# Reshaping a nanobody against an RNA methyltransferase

The target, an RNA methyltransferase sequence from Lewinellaceae: MIKQLTHEQVKNEDRRFPLVIVAQDVSDPLNIGALFRLADALGVAGLYLCGQSPRPPHKRISKTARSTDQFVPFEYHTSTLAAIEKLRAENYRIIGLEITDTSEPIDRFTPDAEHPLALVIGAESQGLHPDTLAVLDAAVHIPMYGRNTSMNVIQACGIAIYALSRKLL

The starting nanobody: QVQLVESGGGLVQPGGSLRLSCAASGSDFFIMYVGWYRQAPGEQRESVASMARRTPPKYADSVKGRFTISRDNAKNTVALQMNSLKPEDTAVYYCHARVFENMKMEDYWGQGTQVTVSS

The two are predicted to dock like this:
């Protein structure tokens, strides 16, 4: 018989993957709060909140973050390109989550075993700015099969984190 | 902070075997890469064997077929099995780990352990 475990019965591994998320102009504070919760749950090492992205402390971020905004490390950068330059100087491989003419299905992406990853996600309706696309090392997308060609950015990010973390193990 | 502690060095006759071990300890780190380096007197430190996650181990040409690197992720230990030892394998052997810690890559080294191959 399958039984639901209580919160106290659940035992998580204590693991932070060599993976950070760069959020370019993710402007809805509820999405940022969800991003914090996702980062905590899936072992993301930290967040780079850029441009129009709001940041803690923020009442509406707290609404969806469920306290994770208090213990997931983050930085704010006015310029996404400056944040990417910093990460590249720290030996990160910079990949974007976006459908482009050269993007590959995330299933086929192979992480470099010697570099931590920075996954760059974009604005809710516009995606990644063209200047940001121009400086990525690679772009990945989640293959979709429905009539709607868009997915909420945080939902897509969650799928991408899971796929990447399995490949980093 | 990550600490690396080596063991298993010593004196052995040519043709003999030794097993070096390296234990990594600390909190909130992710090991990207582990390796063994060695340094003979008057020479530069050189890579002997290395492995990253999910890739085949790499070996210096001089040790291929004789040395085997392995890791135990559950115990955070790295081992170097050294067989068919030769006098030219005499060196101080260092454990090296490249880890992801606090959103940055950091390099850590052990203190080194002496391996002497002599009659």
């Amino acid at each position: 018989m399958i039984k639901q475990l209580t919160h106290e019965q659940v035992k998580n591994e204590d693991r932070r993957f060599p993976l950070v998320i760069v959020a370019q102009d993710v402007s809805d504070p509820l999405n940022i709060g969800a991003l914090f919760r996702l980062a905590d749950a899936l072992g993301v090492a930290g967040l780079y909140l850029c441009g129009q992205s709001p940041r803690p402390p923020h009442k509406r971020i707290s609404k969806t973050a469920r306290s994770t905004d208090q213990f997931v490390p983050f930085e704010y950068h006015t310029s996404t390109l400056a944040a990417i330059e910093k990460l590249r100087a720290e030996n990160y491989r910079i990949i974007g989550l976006e459908i482009t003419d050269t993007s590959e299905p995330i299933d086929r992406f192979t992480p470099d075993a010697e570099h931590p990853l920075a996954l760059v996600i974009g604005a809710e309706s516009q995606g990644l700015h063209p200047d940001t696309l121009a400086v990525l090392d690679a772009a990945v997308h989640i293959p979709m099969y429905g009539r709607n060609t868009s997915m909420n950015v945080i939902q897509a990010c969650g799928i991408a984190i899971y796929a990447l973390s399995r490949k980093l193990l | 902070q990550v600490q690396l502690v080596e063991s298993g060095g010593g004196l052995v006759q040519p043709g003999g075997s030794l097993r070096l071990s390296c234990a990594a300890s600390g909190s909130d780190f992710f090991i990207m890469y582990v390796g063994w380096y060695r340094q003979a007197p008057g020479e530069q430190r050189e890579s002997v064997a290395s492995m990253a996650r999910r890739t085949p181990p790499k070996y210096a040409d001089s040790v291929k077929g004789r040395f085997t690197i392995s890791r135990d992720n559950a115990k955070n230990t790295v081992a170097l099995q050294m067989n068919s030892l030769k006098p030219e394998d005499t060196a101080v052997y260092y454990c090296h780990a490249r880890v992801f810690e606090n959103m940055k890559m950091e390099d850590y080294w052990g203190q080194g352990t002496q391996v002497t191959v002599s009659s």

The site combines a largely nonpolar patch (the target's Phe17, Pro18, Ala45, Tyr92 and Pro116), nearby charged residues and the chain's end at Leu169. Numbering is sequential, not an antibody scheme. Replaced residues always belong to the binder, and the partners they touch to the target. All structures and binding effects are computed, not measured, and may be mistaken.

## Round 1: R54K and K58D

Arg54 in CDR2 rests against the target's Leu169 and hydrogen-bonds to its backbone, while Lys58 has no lasting partner. Where does this variant stand against the running best?

About level in predicted binding, so the starting design stays. Lys54 keeps the hydrogen bond, which may be what matters, and Asp58 remains unengaged.

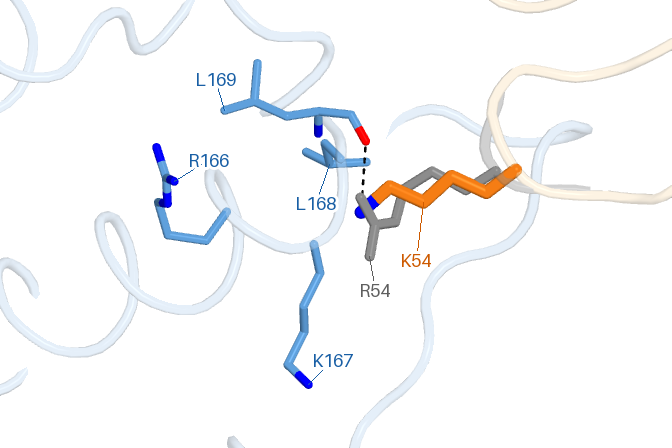
R54K beside the target's Arg166 to Leu169, with the old side chain gray, the new one orange and target residues blue. These views use one predicted model apiece and draw its polar contacts as dashes; the text goes by what most predictions agree on, which may be fewer bonds.

## Round 2: R98W and F100V

In CDR3, Arg98 makes no consistent contact, while Phe100 spans the nonpolar patch. Does this variant show enhanced affinity?

No, predicted affinity is greatly diminished, and no reliable binding position emerges. Valine may be too small to cover the patch, though the bulky tryptophan could also interfere.

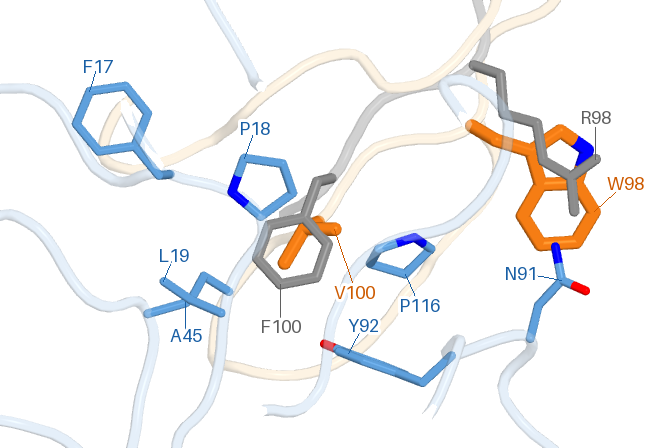
F100V and R98W with the target's Phe17, Pro18, Ala45, Tyr92 and Pro116.

## Round 3: M103L and M105L

Met103 lies against the target's Val20, Ala45, Gly46 and Tyr48, and its backbone hydrogen-bonds to Tyr92. Met105 touches Pro116. Do these replacements affect binding?

They seem to: predicted binding improves, and both enter the running best. Leu103 retains only Ala45 and the hydrogen bond, and Leu105 still meets Pro116. The contacts do not explain the gain, although leucine's lower flexibility might help.

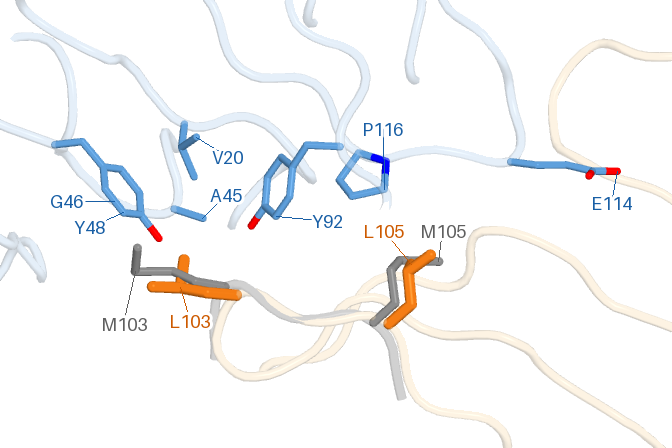
M103L and M105L near the target's Ala45, Tyr48, Tyr92 and Pro116.

## Round 4: Y33P and L103I

Tyr33 in CDR1 grazes the target's Glu114, and Leu103 holds Ala45 and Tyr92. Would this pair mature affinity?

No, it sharply erodes predicted affinity. Pro33 sits against Glu114, and Ile103 adds Tyr48 to leucine's contacts. Nothing there explains the drop, but proline or a branch close to the backbone could strain the loops.

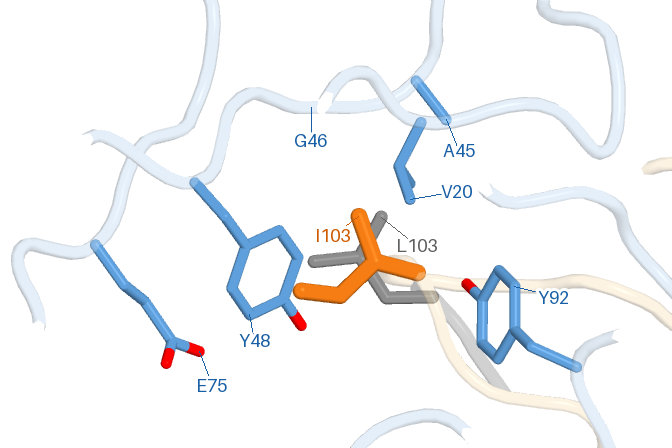
L103I near the target's Ala45, Tyr48 and Tyr92.

## Round 5: R53I and R54Y

Arg53 brushes the target's Ala113, Leu168 and Leu169. Arg54 now hydrogen-bonds to the backbones of both Arg166 and Leu169. After these replacements, how well does the nanobody bind?

Less well, the prediction says. Ile53 makes only glancing contact, and Tyr54 leans on Lys167 without either hydrogen bond. Losing those bonds, or two positive charges near the chain's end, may be responsible.

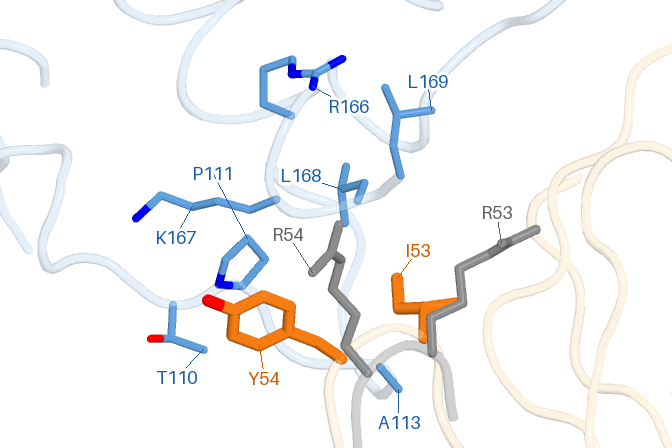
R53I and R54Y near the target's Ala113 and Arg166 to Leu169.

## Round 6: D28F and F100G

Asp28 sits near the target's similarly charged Asp14, and Phe100 covers the nonpolar patch. Does this pair improve or worsen binding?

It is predicted to worsen it. Phe28 finds Arg16, Phe71 and Pro73, but Gly100 holds nothing. The nanobody shifts, and its Leu103 loses Ala45 and Tyr92. The new contacts apparently cannot make up for the missing central ring.

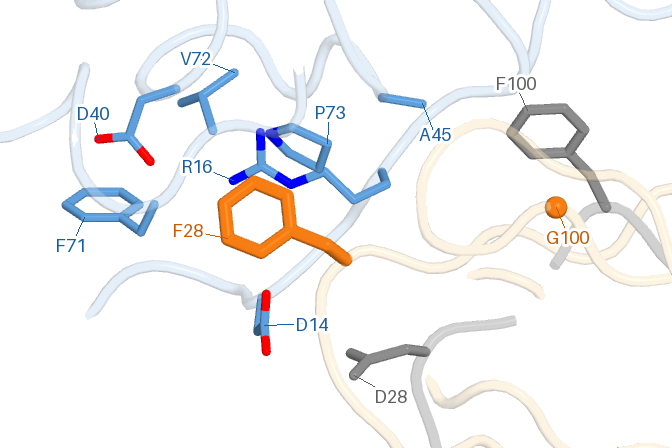
D28F and F100G with the target's Asp14, Arg16, Ala45, Phe71 and Pro73.

## Round 7: R54E and L103F

Arg54 grips the target's terminal backbone, while Leu103 meets Ala45 and Tyr92. Where does this variant stand against the running best?

Behind it in predicted binding. Phe103 keeps both partners and adds Pro73, and the binder's Arg98 gains a salt bridge with Glu114. Glu54, however, only skims the surface. A negative side chain cannot donate arginine's hydrogen bonds, which plausibly contributes.

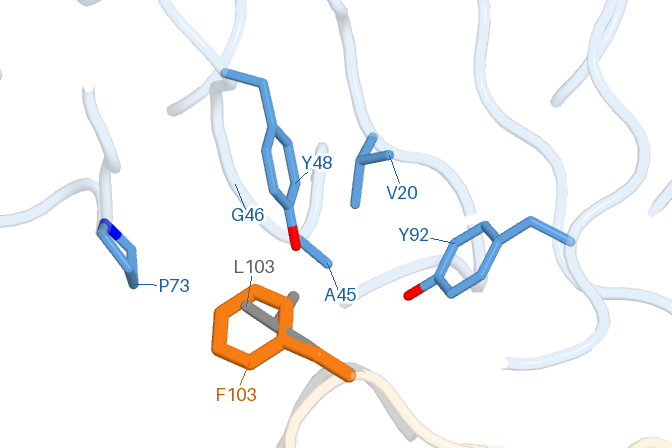
L103F near the target's Ala45, Pro73 and Tyr92.

## Round 8: F30I and R54Y

Phe30 lies against the target's Phe17 and Pro18, and Arg54 bonds to Arg166 and Leu169. Is affinity enhanced?

No, it is computed to fall. Ile30 keeps only Phe17, which the binder's Phe100 loses. Tyr54 touches Ala113 and Leu168, again without hydrogen bonds. Either replacement could account for the decline.

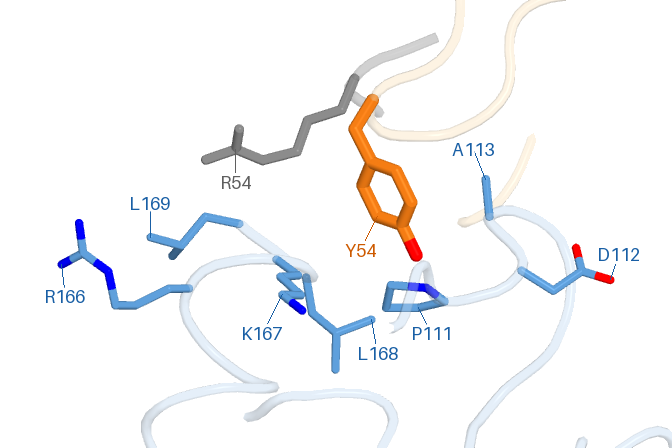
R54Y near the target's Ala113 and Arg166 to Leu169.

## Round 9: M32K and L103D

Met32 nestles among the target's Pro18, Glu114, His115 and Pro116, and Leu103 covers Ala45. Do these replacements affect binding?

They seem to: predicted binding weakens greatly, and the nanobody cannot be placed with confidence. Both put a charge where a nonpolar side chain sat, and shielding charges from water is likely to be costly.

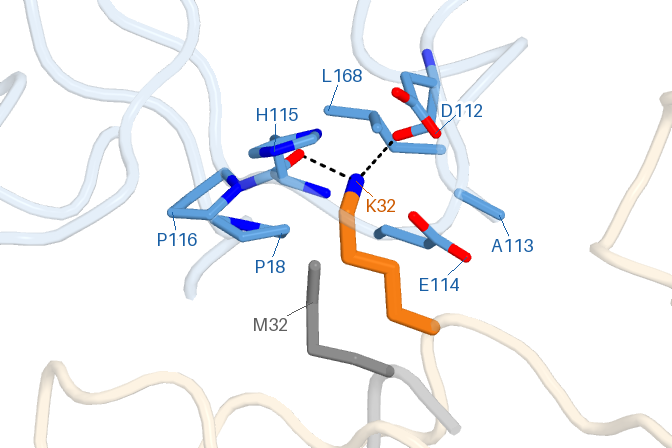
M32K near the target's Pro18, Glu114, His115 and Pro116.

## Round 10: F30M and R54K

Phe30 contacts the target's Phe17 and Pro18, and Arg54 holds the terminal backbone. Would this be an affinity-maturing change?

No, predicted affinity erodes. Lys54 preserves arginine's contacts and was tolerated in round 1, so suspicion falls on Met30. It keeps both partners and adds Arg15, yet the binder's Phe100 again loses Phe17. A ring at position 30 may help organize this cluster.

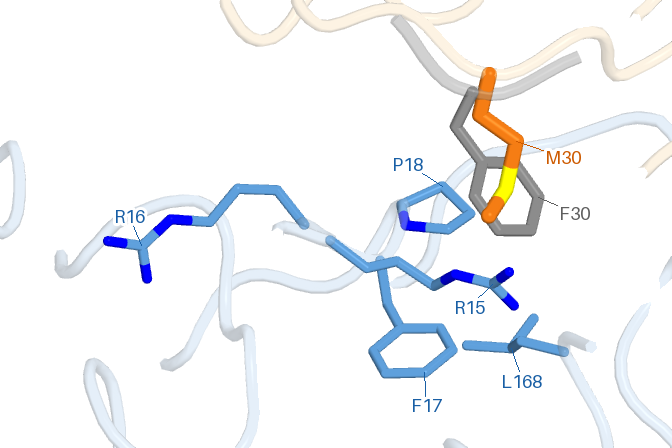
F30M beside the target's Arg15, Phe17 and Pro18.

## Round 11: M32P and Y33R

Met32 touches the target's Pro18 and Glu114 to Pro116, while Tyr33 just reaches Glu114. How well does the nanobody bind afterward?

Probably less well than before, according to the prediction. Arg33 and the binder's Arg98 both form salt bridges with Glu114, but Pro32 trades all of methionine's partners for Ala113. That loss, or proline's rigid backbone, may outweigh the charge pairing.

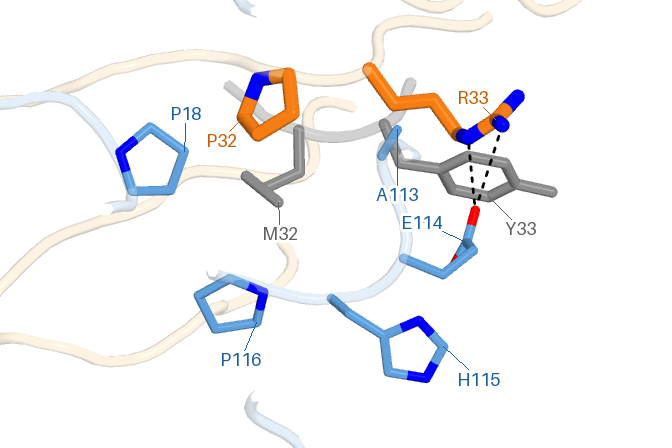
M32P and Y33R near the target's Pro18, Ala113 and Glu114.

## Round 12: T55S and F100Y

Thr55 lightly touches the target's Ala113, and Phe100 fills the nonpolar patch. Does this pair improve or worsen binding?

Neither: it looks neutral in the prediction and is not kept. Ser55 loses its faint contact. Tyr100 retains all of phenylalanine's partners and hydrogen-bonds to Tyr92, suggesting that the ring matters more than the added hydroxyl.

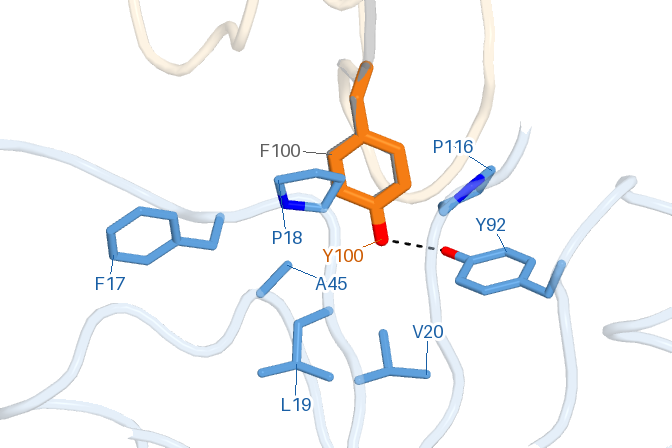
F100Y among the target's Phe17, Pro18, Ala45, Tyr92 and Pro116.

## Round 13: F100I and L103D

Phe100 and Leu103 both touch the target's Ala45 and Tyr92. Where does this variant stand against the running best?

Far behind in predicted binding, with no dependable bound arrangement. Removing the ring and placing a charge beside it probably disrupts the nonpolar core, though the two effects cannot be separated.

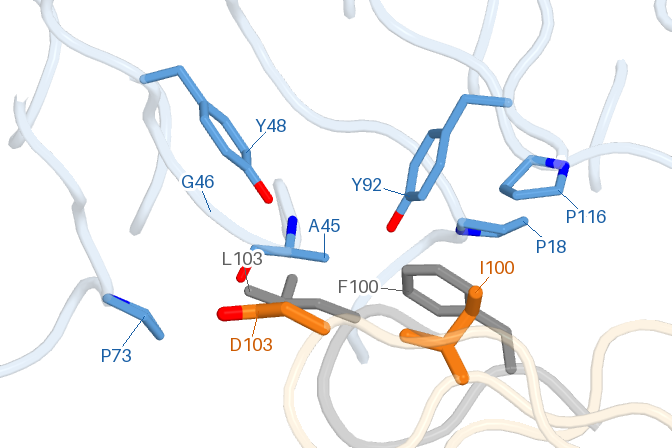
F100I and L103D near the target's Pro18, Ala45, Tyr92 and Pro116.

## Round 14: M32L and Y33R

Met32 meets the target's Pro18 and Glu114 to Pro116, and Tyr33 skims Glu114. Is affinity enhanced?

Yes, predicted affinity rises, and both replacements join the running best. Leu32 keeps Pro18, while Arg33 forms a salt bridge with Glu114. Only position 32 differs from round 11, so leucine suits it better than proline, perhaps by preserving the Pro18 contact and the loop's shape.

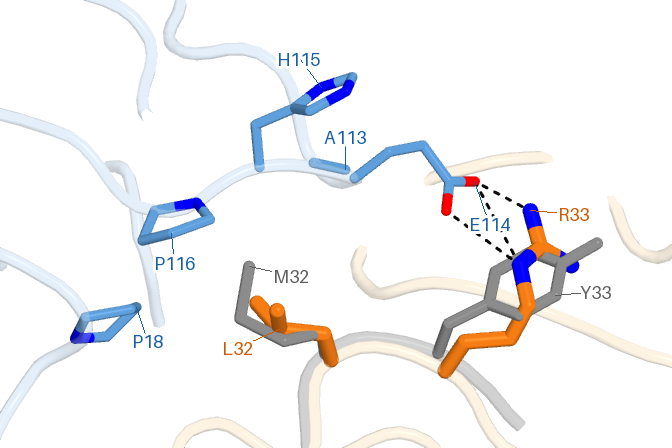
M32L and Y33R near the target's Pro18 and Glu114.

## Round 15: F30L and R33V

Phe30 now contacts the target's Arg15, Phe17 and Pro18, and Arg33 pairs with Glu114. Do these replacements affect binding?

They seem to: predicted binding weakens considerably. Leu30 retains only Pro18, and the binder's Phe100 once more loses Phe17. Val33 touches Glu114 but cannot pair with its charge. Both losses probably contribute.

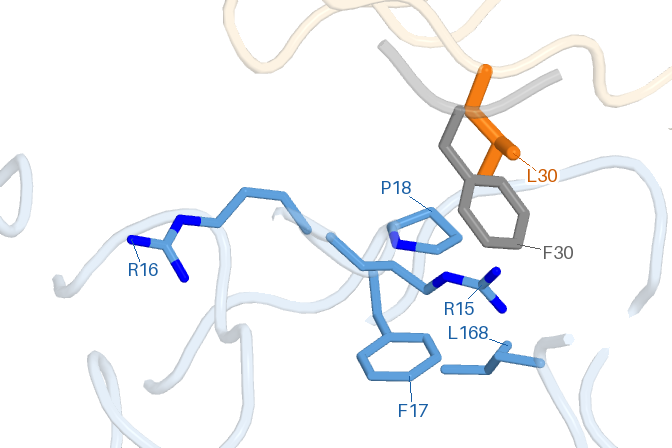
F30L beside the target's Arg15, Phe17 and Pro18.

## Round 16: R53V and R54V

Arg53 sits near the target's positively charged Arg15, and Arg54 now hydrogen-bonds to the backbones of Lys167 and Leu169. Would this pair mature affinity?

No, predicted affinity erodes steeply. Val53 meets Leu168 and Val54 meets Ala113, while the binder's Arg98 pairs with Glu114. Removing the like-charge encounter apparently cannot offset the lost backbone bonds.

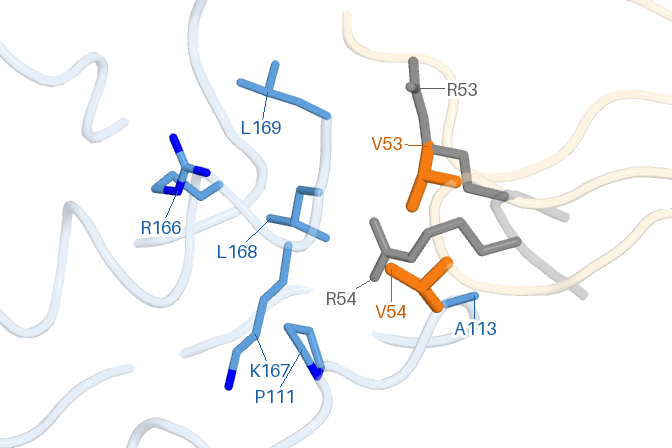
R53V and R54V near the target's Ala113 and Lys167 to Leu169.

## The resulting design

The best design overall comes from round 14 and carries M32L, Y33R, M103L and M105L. It is predicted to bind far better than the start, with moderate confidence in the modelled interface.

Its sequence: QVQLVESGGGLVQPGGSLRLSCAASGSDFFILRVGWYRQAPGEQRESVASMARRTPPKYADSVKGRFTISRDNAKNTVALQMNSLKPEDTAVYYCHARVFENLKLEDYWGQGTQVTVSS

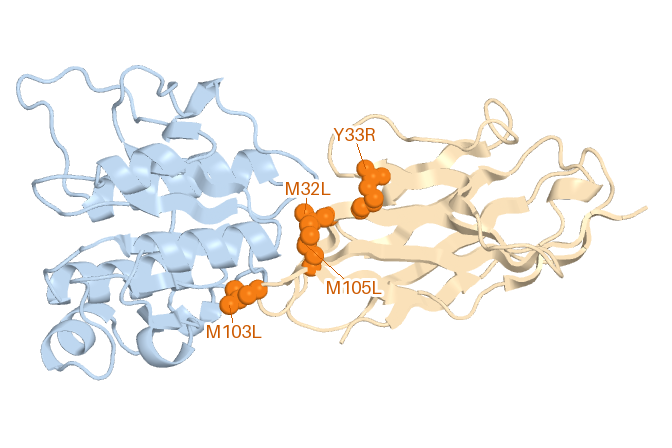
The whole final complex, with the target pale blue, the binder pale orange and the changed side chains as orange spheres.

## What this target wants

The predictions favor an aromatic core: phenylalanine or tyrosine at binder position 100 over the nonpolar patch, with Phe30 beside the target's Phe17 and Pro18. Around it, they favor leucines at binder positions 32, 103 and 105, against the target's Pro18, Ala45 and Pro116 respectively.

At the edges, they favor the binder's Arg33 paired with the target's Glu114, and a long, positive hydrogen-bond donor at position 54, arginine or lysine, reaching the target's terminal backbone.

They argue against losing either ring, putting charges at binder positions 32 or 103, introducing proline at 32 or 33, and giving up position 54's hydrogen bonds. Because replacements come in pairs, these assignments remain inferences, and extra contacts alone do not promise better predicted binding.